The target is an acyl carrier protein from Campylobacterales, or possibly one domain of it: MDKQEFNELLKRVNLTKKEFAELVGVLPTSVNNWGSSQNIPYWVETWLLNYEKSNRYEKIKELTKDI

The starting design is an 80-residue minibinder: SLKIMEELIEELEALRGGSDSKTAKIIIAIIDFIEDLKEDEAQGGSLPPPFIDYKDFFKFVRKTIKRIKKKIKKAAAAAQ

Co-folded model of the target and the binder:
């Protein structure tokens, strides 16, 4: 994934780079370098896609409370 | 797991016709989500491990199906 795709996926899951860094246990300065001076780690896209699915599941659970 | 997901989709599809508009939209959202999980399972899983415990998810879906069936039964009784 490139820098633009990374930024778009973060926005889609409502995470700042700082919040993402805290969740996965990496330095915020490292995340700022991804897609510029450093390649984005191979696991980042899969992690964010799984995080997005977990958020969808939480939203589905919330919707079913009104049944 | 793929067989269970297909069975749950089948049960949910059967309930759409008897449900009000809001409940039908929720059913569609659950079906769409299960279809995405089926696609992930068919591709051999994920790295790193998935955030969703499928056993808990299937239990949640079955519980939700029971609640929808009860709602449909109550609506039918109230209309008499």
């Amino acid at each position: 994934m490139d820098k633009q795709e990374f930024n778009e996926l973060l926005k889609r899951v409502n995470l700042t780079k700082k919040e993402f860094a805290e969740l996965v246990g990496v330095l915020p300065t490292s995340v700022n370098n991804w897609g510029s001076s450093q390649n984005i780690p191979y696991w980042v896209e899969t992690w964010l896609l799984n995080y997005e699915k977990s958020n969808r599941y939480e939203k589905i659970k919330e919707l079913t409370k009104d049944i | 797991s793929l067989k269970i997901m297909e069975e749950l989709i089948e049960e949910l599809e059967a309930l759409r016709g008897g449900s009000d508009s809001k409940t039908a939209k929720i059913i569609i959202a659950i079906i769409d989500f299960i279809e995405d999980l089926k696609e992930d399972e068919a591709q051999g899983g994920s790295l790193p491990p998935p955030f969703i415990d499928y056993k808990d998810f299937f239990k949640f879906v079955r519980k939700t199906i029971k609640r929808i069936k009860k709602k449909i039964k109550k609506a039918a009784a109230a209309a008499q």

The site on the target is mostly helical, running from W47 through K53, Y57 and I60 to K65, and ends in a loop at I67. The structures here are computed, as is every effect on binding, and none comes from an experiment. Each mutant is compared with the parent sequence, the best design so far, which changes only when a replacement is kept.

## Position 22

What does K22D do in the binder's second helix?

Prediction: Computed binding holds level. K22 forms a salt bridge with target D66, while aspartate finds no lasting partner, so this charge pair seems dispensable.

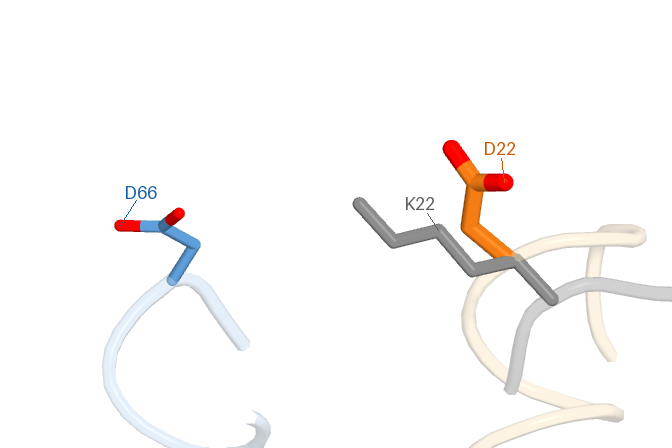
K22D beside target D66, with the old side chain gray, the new one orange and target residues blue. Here and below, any dashes link polar atoms that lie close in one sampled model; the discussion ignores those that don't recur across predictions.

## Position 49

How does P49K fare in the binder's loop?

Prediction: The replacement is harmless. Proline only grazes target N50, and lysine makes no consistent contact, so little changes at the interface.

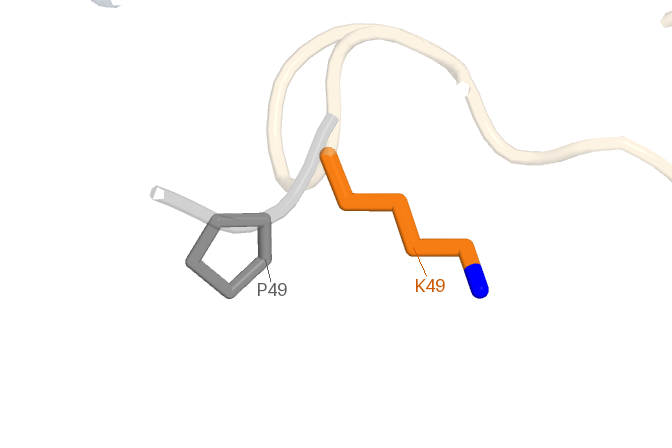
P49K, with no target residue near enough to draw.

## Position 60

What follows from F60S in the binder's third helix?

Prediction: The complex is destabilized. F60 rests against target Y57, I60, K61 and T64, and small, polar serine loses them all. A new hydrogen bond from binder D56 to target Y57 apparently cannot compensate.

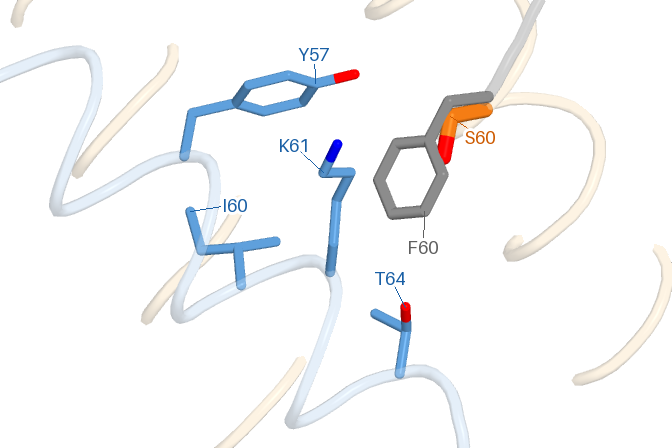
F60S with target Y57, I60, K61 and T64.

## Position 50

Does P50E, in the loop, change anything?

Prediction: Computed binding goes up, and P50E joins the parent sequence. Neither residue holds a contact with the target, but binder L47 now meets target K53. Removing a rigid proline may let the loop settle differently.

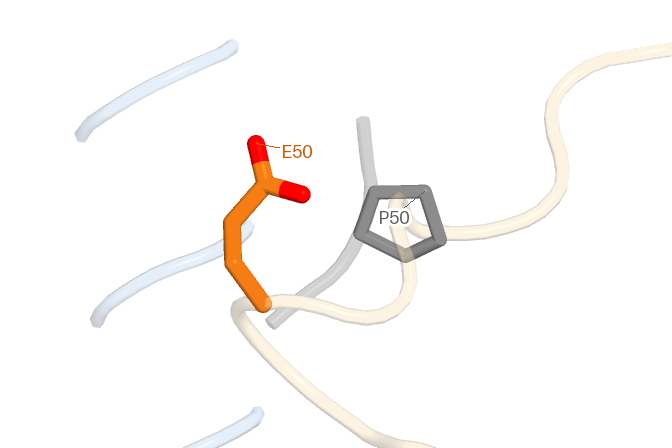
P50E, with the old binder overlaid on the new pose and no target residue close enough to show.

## Position 51

What happens when F51Y adds a hydroxyl in the loop?

Prediction: This mutant is a poorer predicted binder. F51 lies against target W47, N50, Y51 and S54. Tyrosine keeps the first two and makes a backbone hydrogen bond to S54, but loses target Y51. The hydroxyl may fit this patch badly.

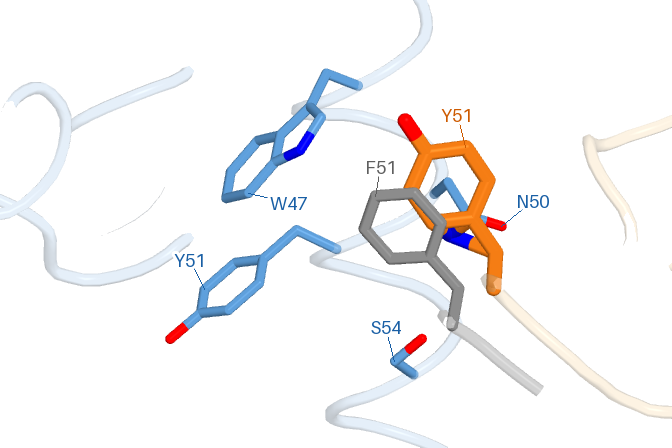
F51Y with target W47, N50, Y51 and S54.

## Position 33

What comes of F33W in the second helix?

Prediction: Computed affinity is about the same. Tryptophan keeps target R56, Y57 and I60 but gives up K53. Binder S46 and P48 gain contacts while I26, I30 and L47 lose some, so the larger ring seems merely to redistribute the packing.

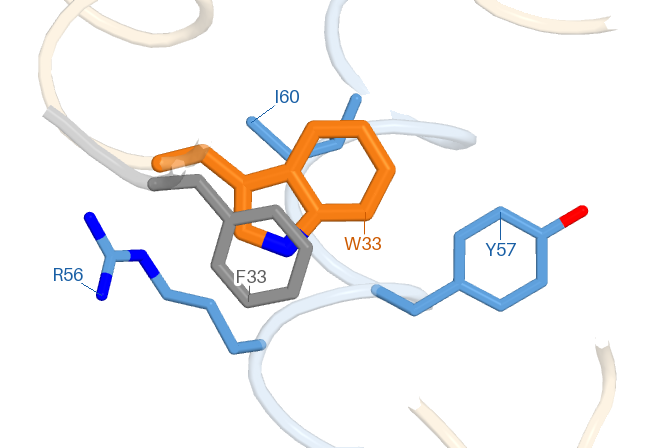
F33W with target R56, Y57 and I60, the old binder overlaid on the new pose.

## Position 26

How does the second helix respond to I26H?

Prediction: Computed binding goes down sharply. I26 nestles against target L63 and I67. Histidine still reaches both, adding target T64 and a hydrogen bond to the L63 backbone, but binder I30 loses target I60 and binder F60 loses target T64. A polar ring probably suits this greasy spot poorly and disturbs its neighbors.

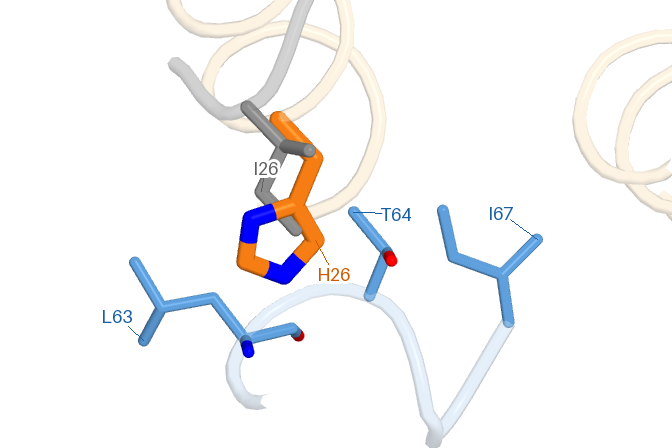
I26H with target L63, T64 and I67.

## Position 47

Does L47I, a swap of isomers in the loop, matter?

Prediction: The replacement is helpful and enters the parent sequence. Leucine touches target N50 and K53, whereas isoleucine here touches only K53, so the contacts do not explain the gain.

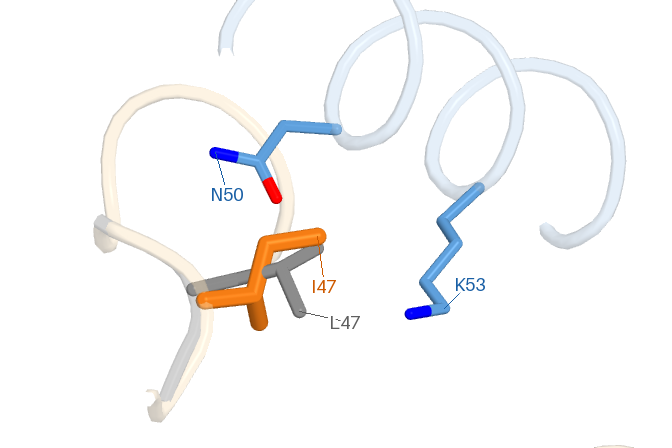
L47I with target N50 and K53.

## Position 57

What does F57M do in the third helix?

Prediction: Computed binding stays much as it is. Flexible methionine leans on target Y57 just as phenylalanine does, suggesting that a ring is optional. Binder F51 also gains a backbone hydrogen bond to target S54.

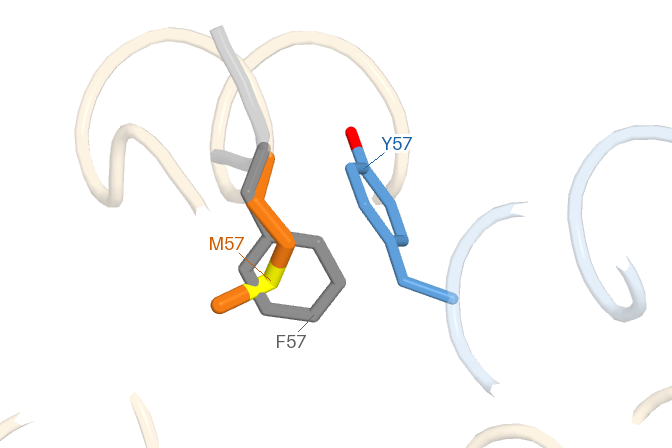
F57M beside target Y57.

## Position 67

What happens when R67M removes a charge from the third helix?

Prediction: The change is harmless. Methionine gives up arginine's hydrogen bonds to the backbone of target T64 and K65 but stays against target I67. Those bonds appear to add little, although a contact gained between binder K22 and target D66 could offset their loss.

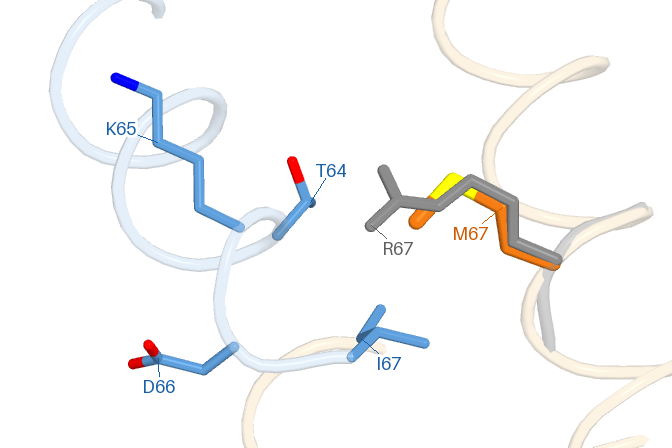
R67M with target T64, K65, D66 and I67.

## Position 32

How does D32E fare in the second helix?

Prediction: Computed affinity is essentially unchanged. Both acids only brush target R56, so the extra length brings no firm charge pair.

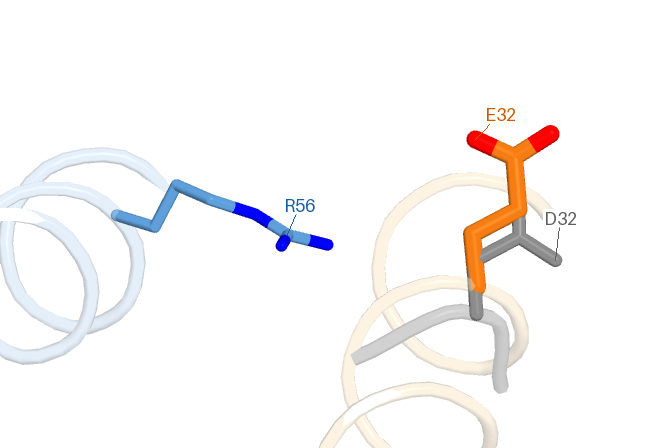
D32E beside target R56.

## Position 60 again

What about F60W in the third helix?

Prediction: The mutant is about as good a predicted binder as its parent. Tryptophan covers target Y57, I60, K61 and T64, as phenylalanine does, though binder I30 slips off target I60. Together with the serine result, this suggests a need for a broad nonpolar surface.

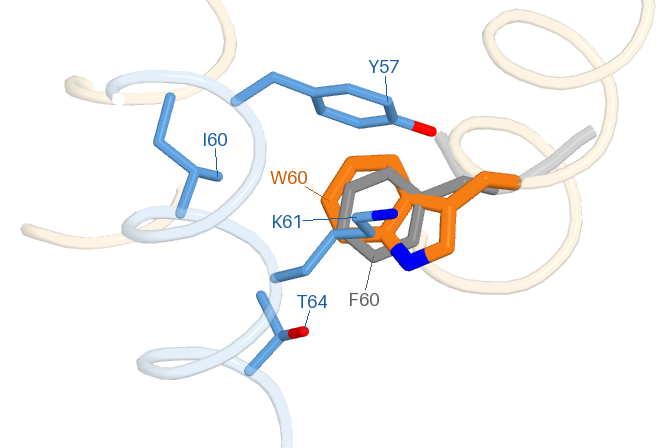
F60W with target Y57, I60, K61 and T64.

## Position 29

What does A29Y do in the second helix?

Prediction: Computed binding neither rises nor falls appreciably. Alanine hardly reaches target I60, while tyrosine spreads across target K59, I60 and L63. There is room for a ring, but the added contact brings no evident reward.

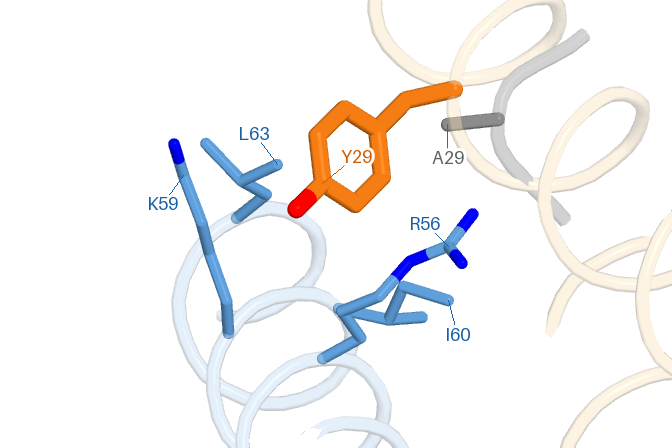
A29Y with target R56, K59, I60 and L63.

## Position 47 again

How does I47Q affect the loop?

Prediction: The replacement is harmful. Isoleucine sits against target K53, and glutamine keeps no regular contact. Since leucine also reaches K53, a nonpolar side chain probably suits the lysine's hydrocarbon stem better than an amide does.

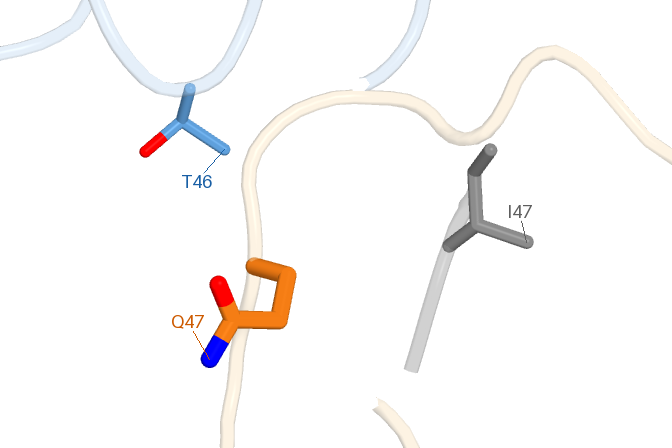
I47Q near target T46, the old binder overlaid on the new pose.

## Position 67 again

Does R67K, in the third helix, make a difference?

Prediction: Computed binding is about even with the parent's. Lysine retains the contact with target I67 and the hydrogen bond to the target T64 backbone, losing the one to K65. Arginine, methionine and lysine all offer a long stem, which may be enough.

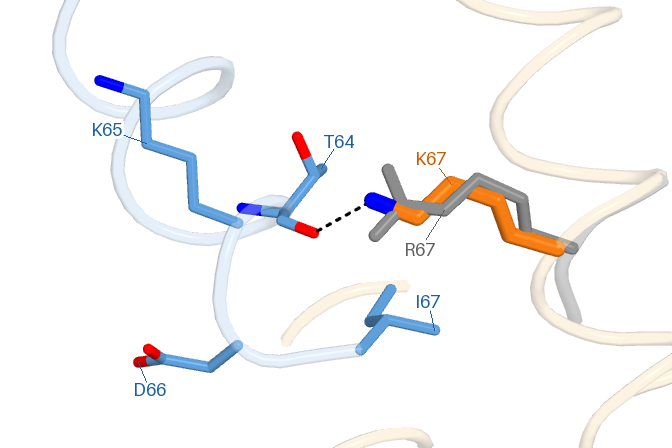
R67K with target T64, K65, D66 and I67.

## Position 57 again

What follows from F57I in the third helix?

Prediction: Computed affinity is lower. Isoleucine still meets target Y57, but binder F51 loses its packing with target S54, and binder I52 leaves both S54 and Y57. Unlike phenylalanine and methionine, isoleucine branches next to the backbone, which may unsettle the loop.

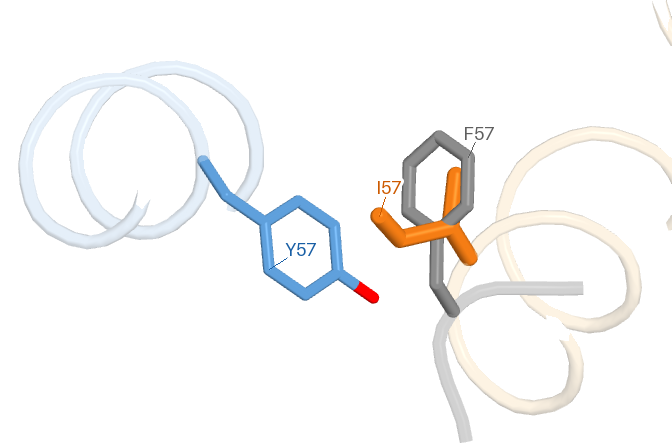
F57I beside target Y57.

## Position 68

How does I68K fare in the third helix?

Prediction: It destabilizes the complex. Isoleucine presses against target I67, which lysine scarcely reaches, and binder R67 loses that contact too. Binder T23 and K71 pick up contacts with I67, but these seem a weak substitute for the nonpolar pairing.

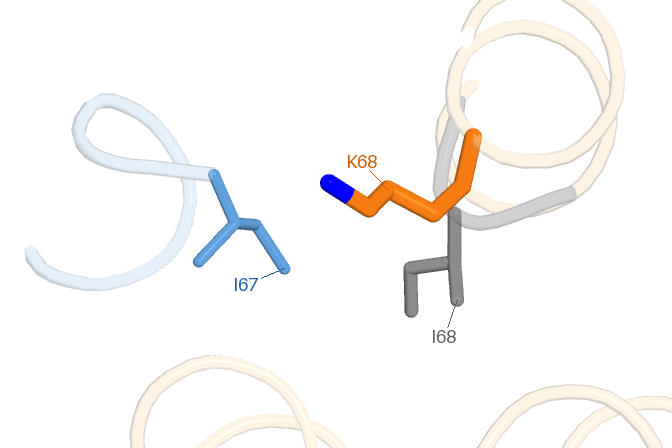
I68K beside target I67.

## Position 56

What comes of D56E in the third helix?

Prediction: The replacement is neutral for computed binding. Either acid just skims target Y57, consistent with a place at the interface's edge.

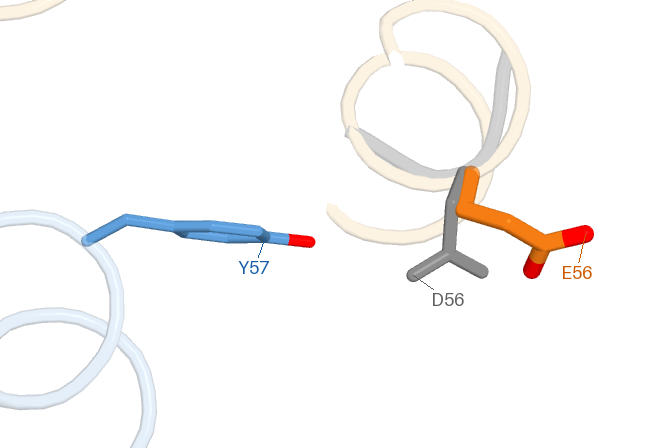
D56E beside target Y57.

## Position 33 again

What does F33L do in the second helix?

Prediction: It stabilizes the complex and is kept. Leucine holds target K53, Y57 and I60 while releasing R56. Binder A29 now rests on target I60, and binder F51 gains a backbone hydrogen bond to target S54. A side chain smaller than phenylalanine or tryptophan may let the helices fit more closely.

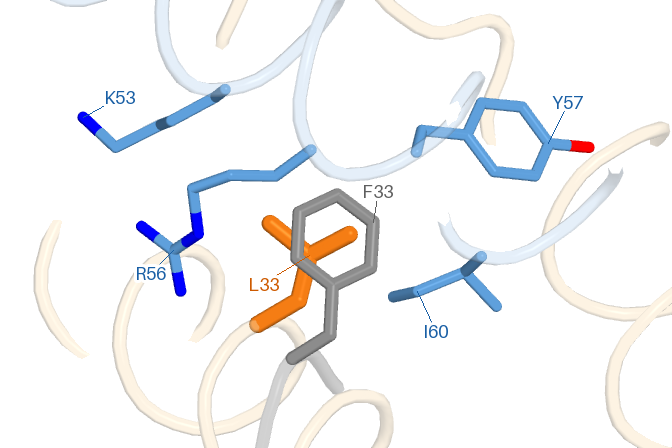
F33L with target K53, R56, Y57 and I60.

## What the predictions favor

The best design carries P50E+L47I+F33L and is a far better predicted binder than the start, with a confidently modelled interface. Its sequence is: SLKIMEELIEELEALRGGSDSKTAKIIIAIIDLIEDLKEDEAQGGSIPPEFIDYKDFFKFVRKTIKRIKKKIKKAAAAAQ

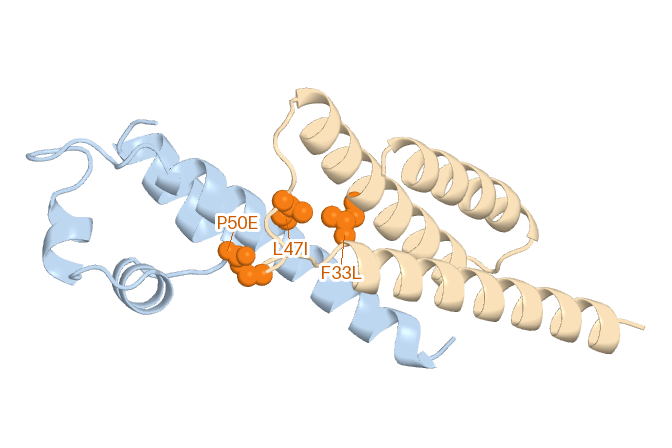
The final complex, with the target pale blue, the binder pale orange and the side chains that differ from the start as orange spheres.

The predictions favor nonpolar cover along the target's helical face. Binder positions 26 and 68 do best with isoleucine against target I67, with 26 also covering target L63. Around target Y57 and I60, the binder favors leucine at 33, a large aromatic at 60, and phenylalanine or methionine at 57. Its loop does best with isoleucine at 47 against target K53, glutamate rather than proline at 50, and phenylalanine at 51 beside target W47 and Y51.

Binder I30 and I52 add packing, and binder D36 and D40 form salt bridges with target R56 and K53 respectively, but none of these is varied, so their worth is untested. Binder positions 22, 29, 32, 49, 56 and 67 tolerate the replacements tried without a predicted gain.

The modelled results argue against polar or charged side chains at binder positions 47, 60, 68 and especially 26, against tyrosine at 51, and against isoleucine at 57. On this target, they favor a snug nonpolar fit over extra bulk or added hydrogen bonds.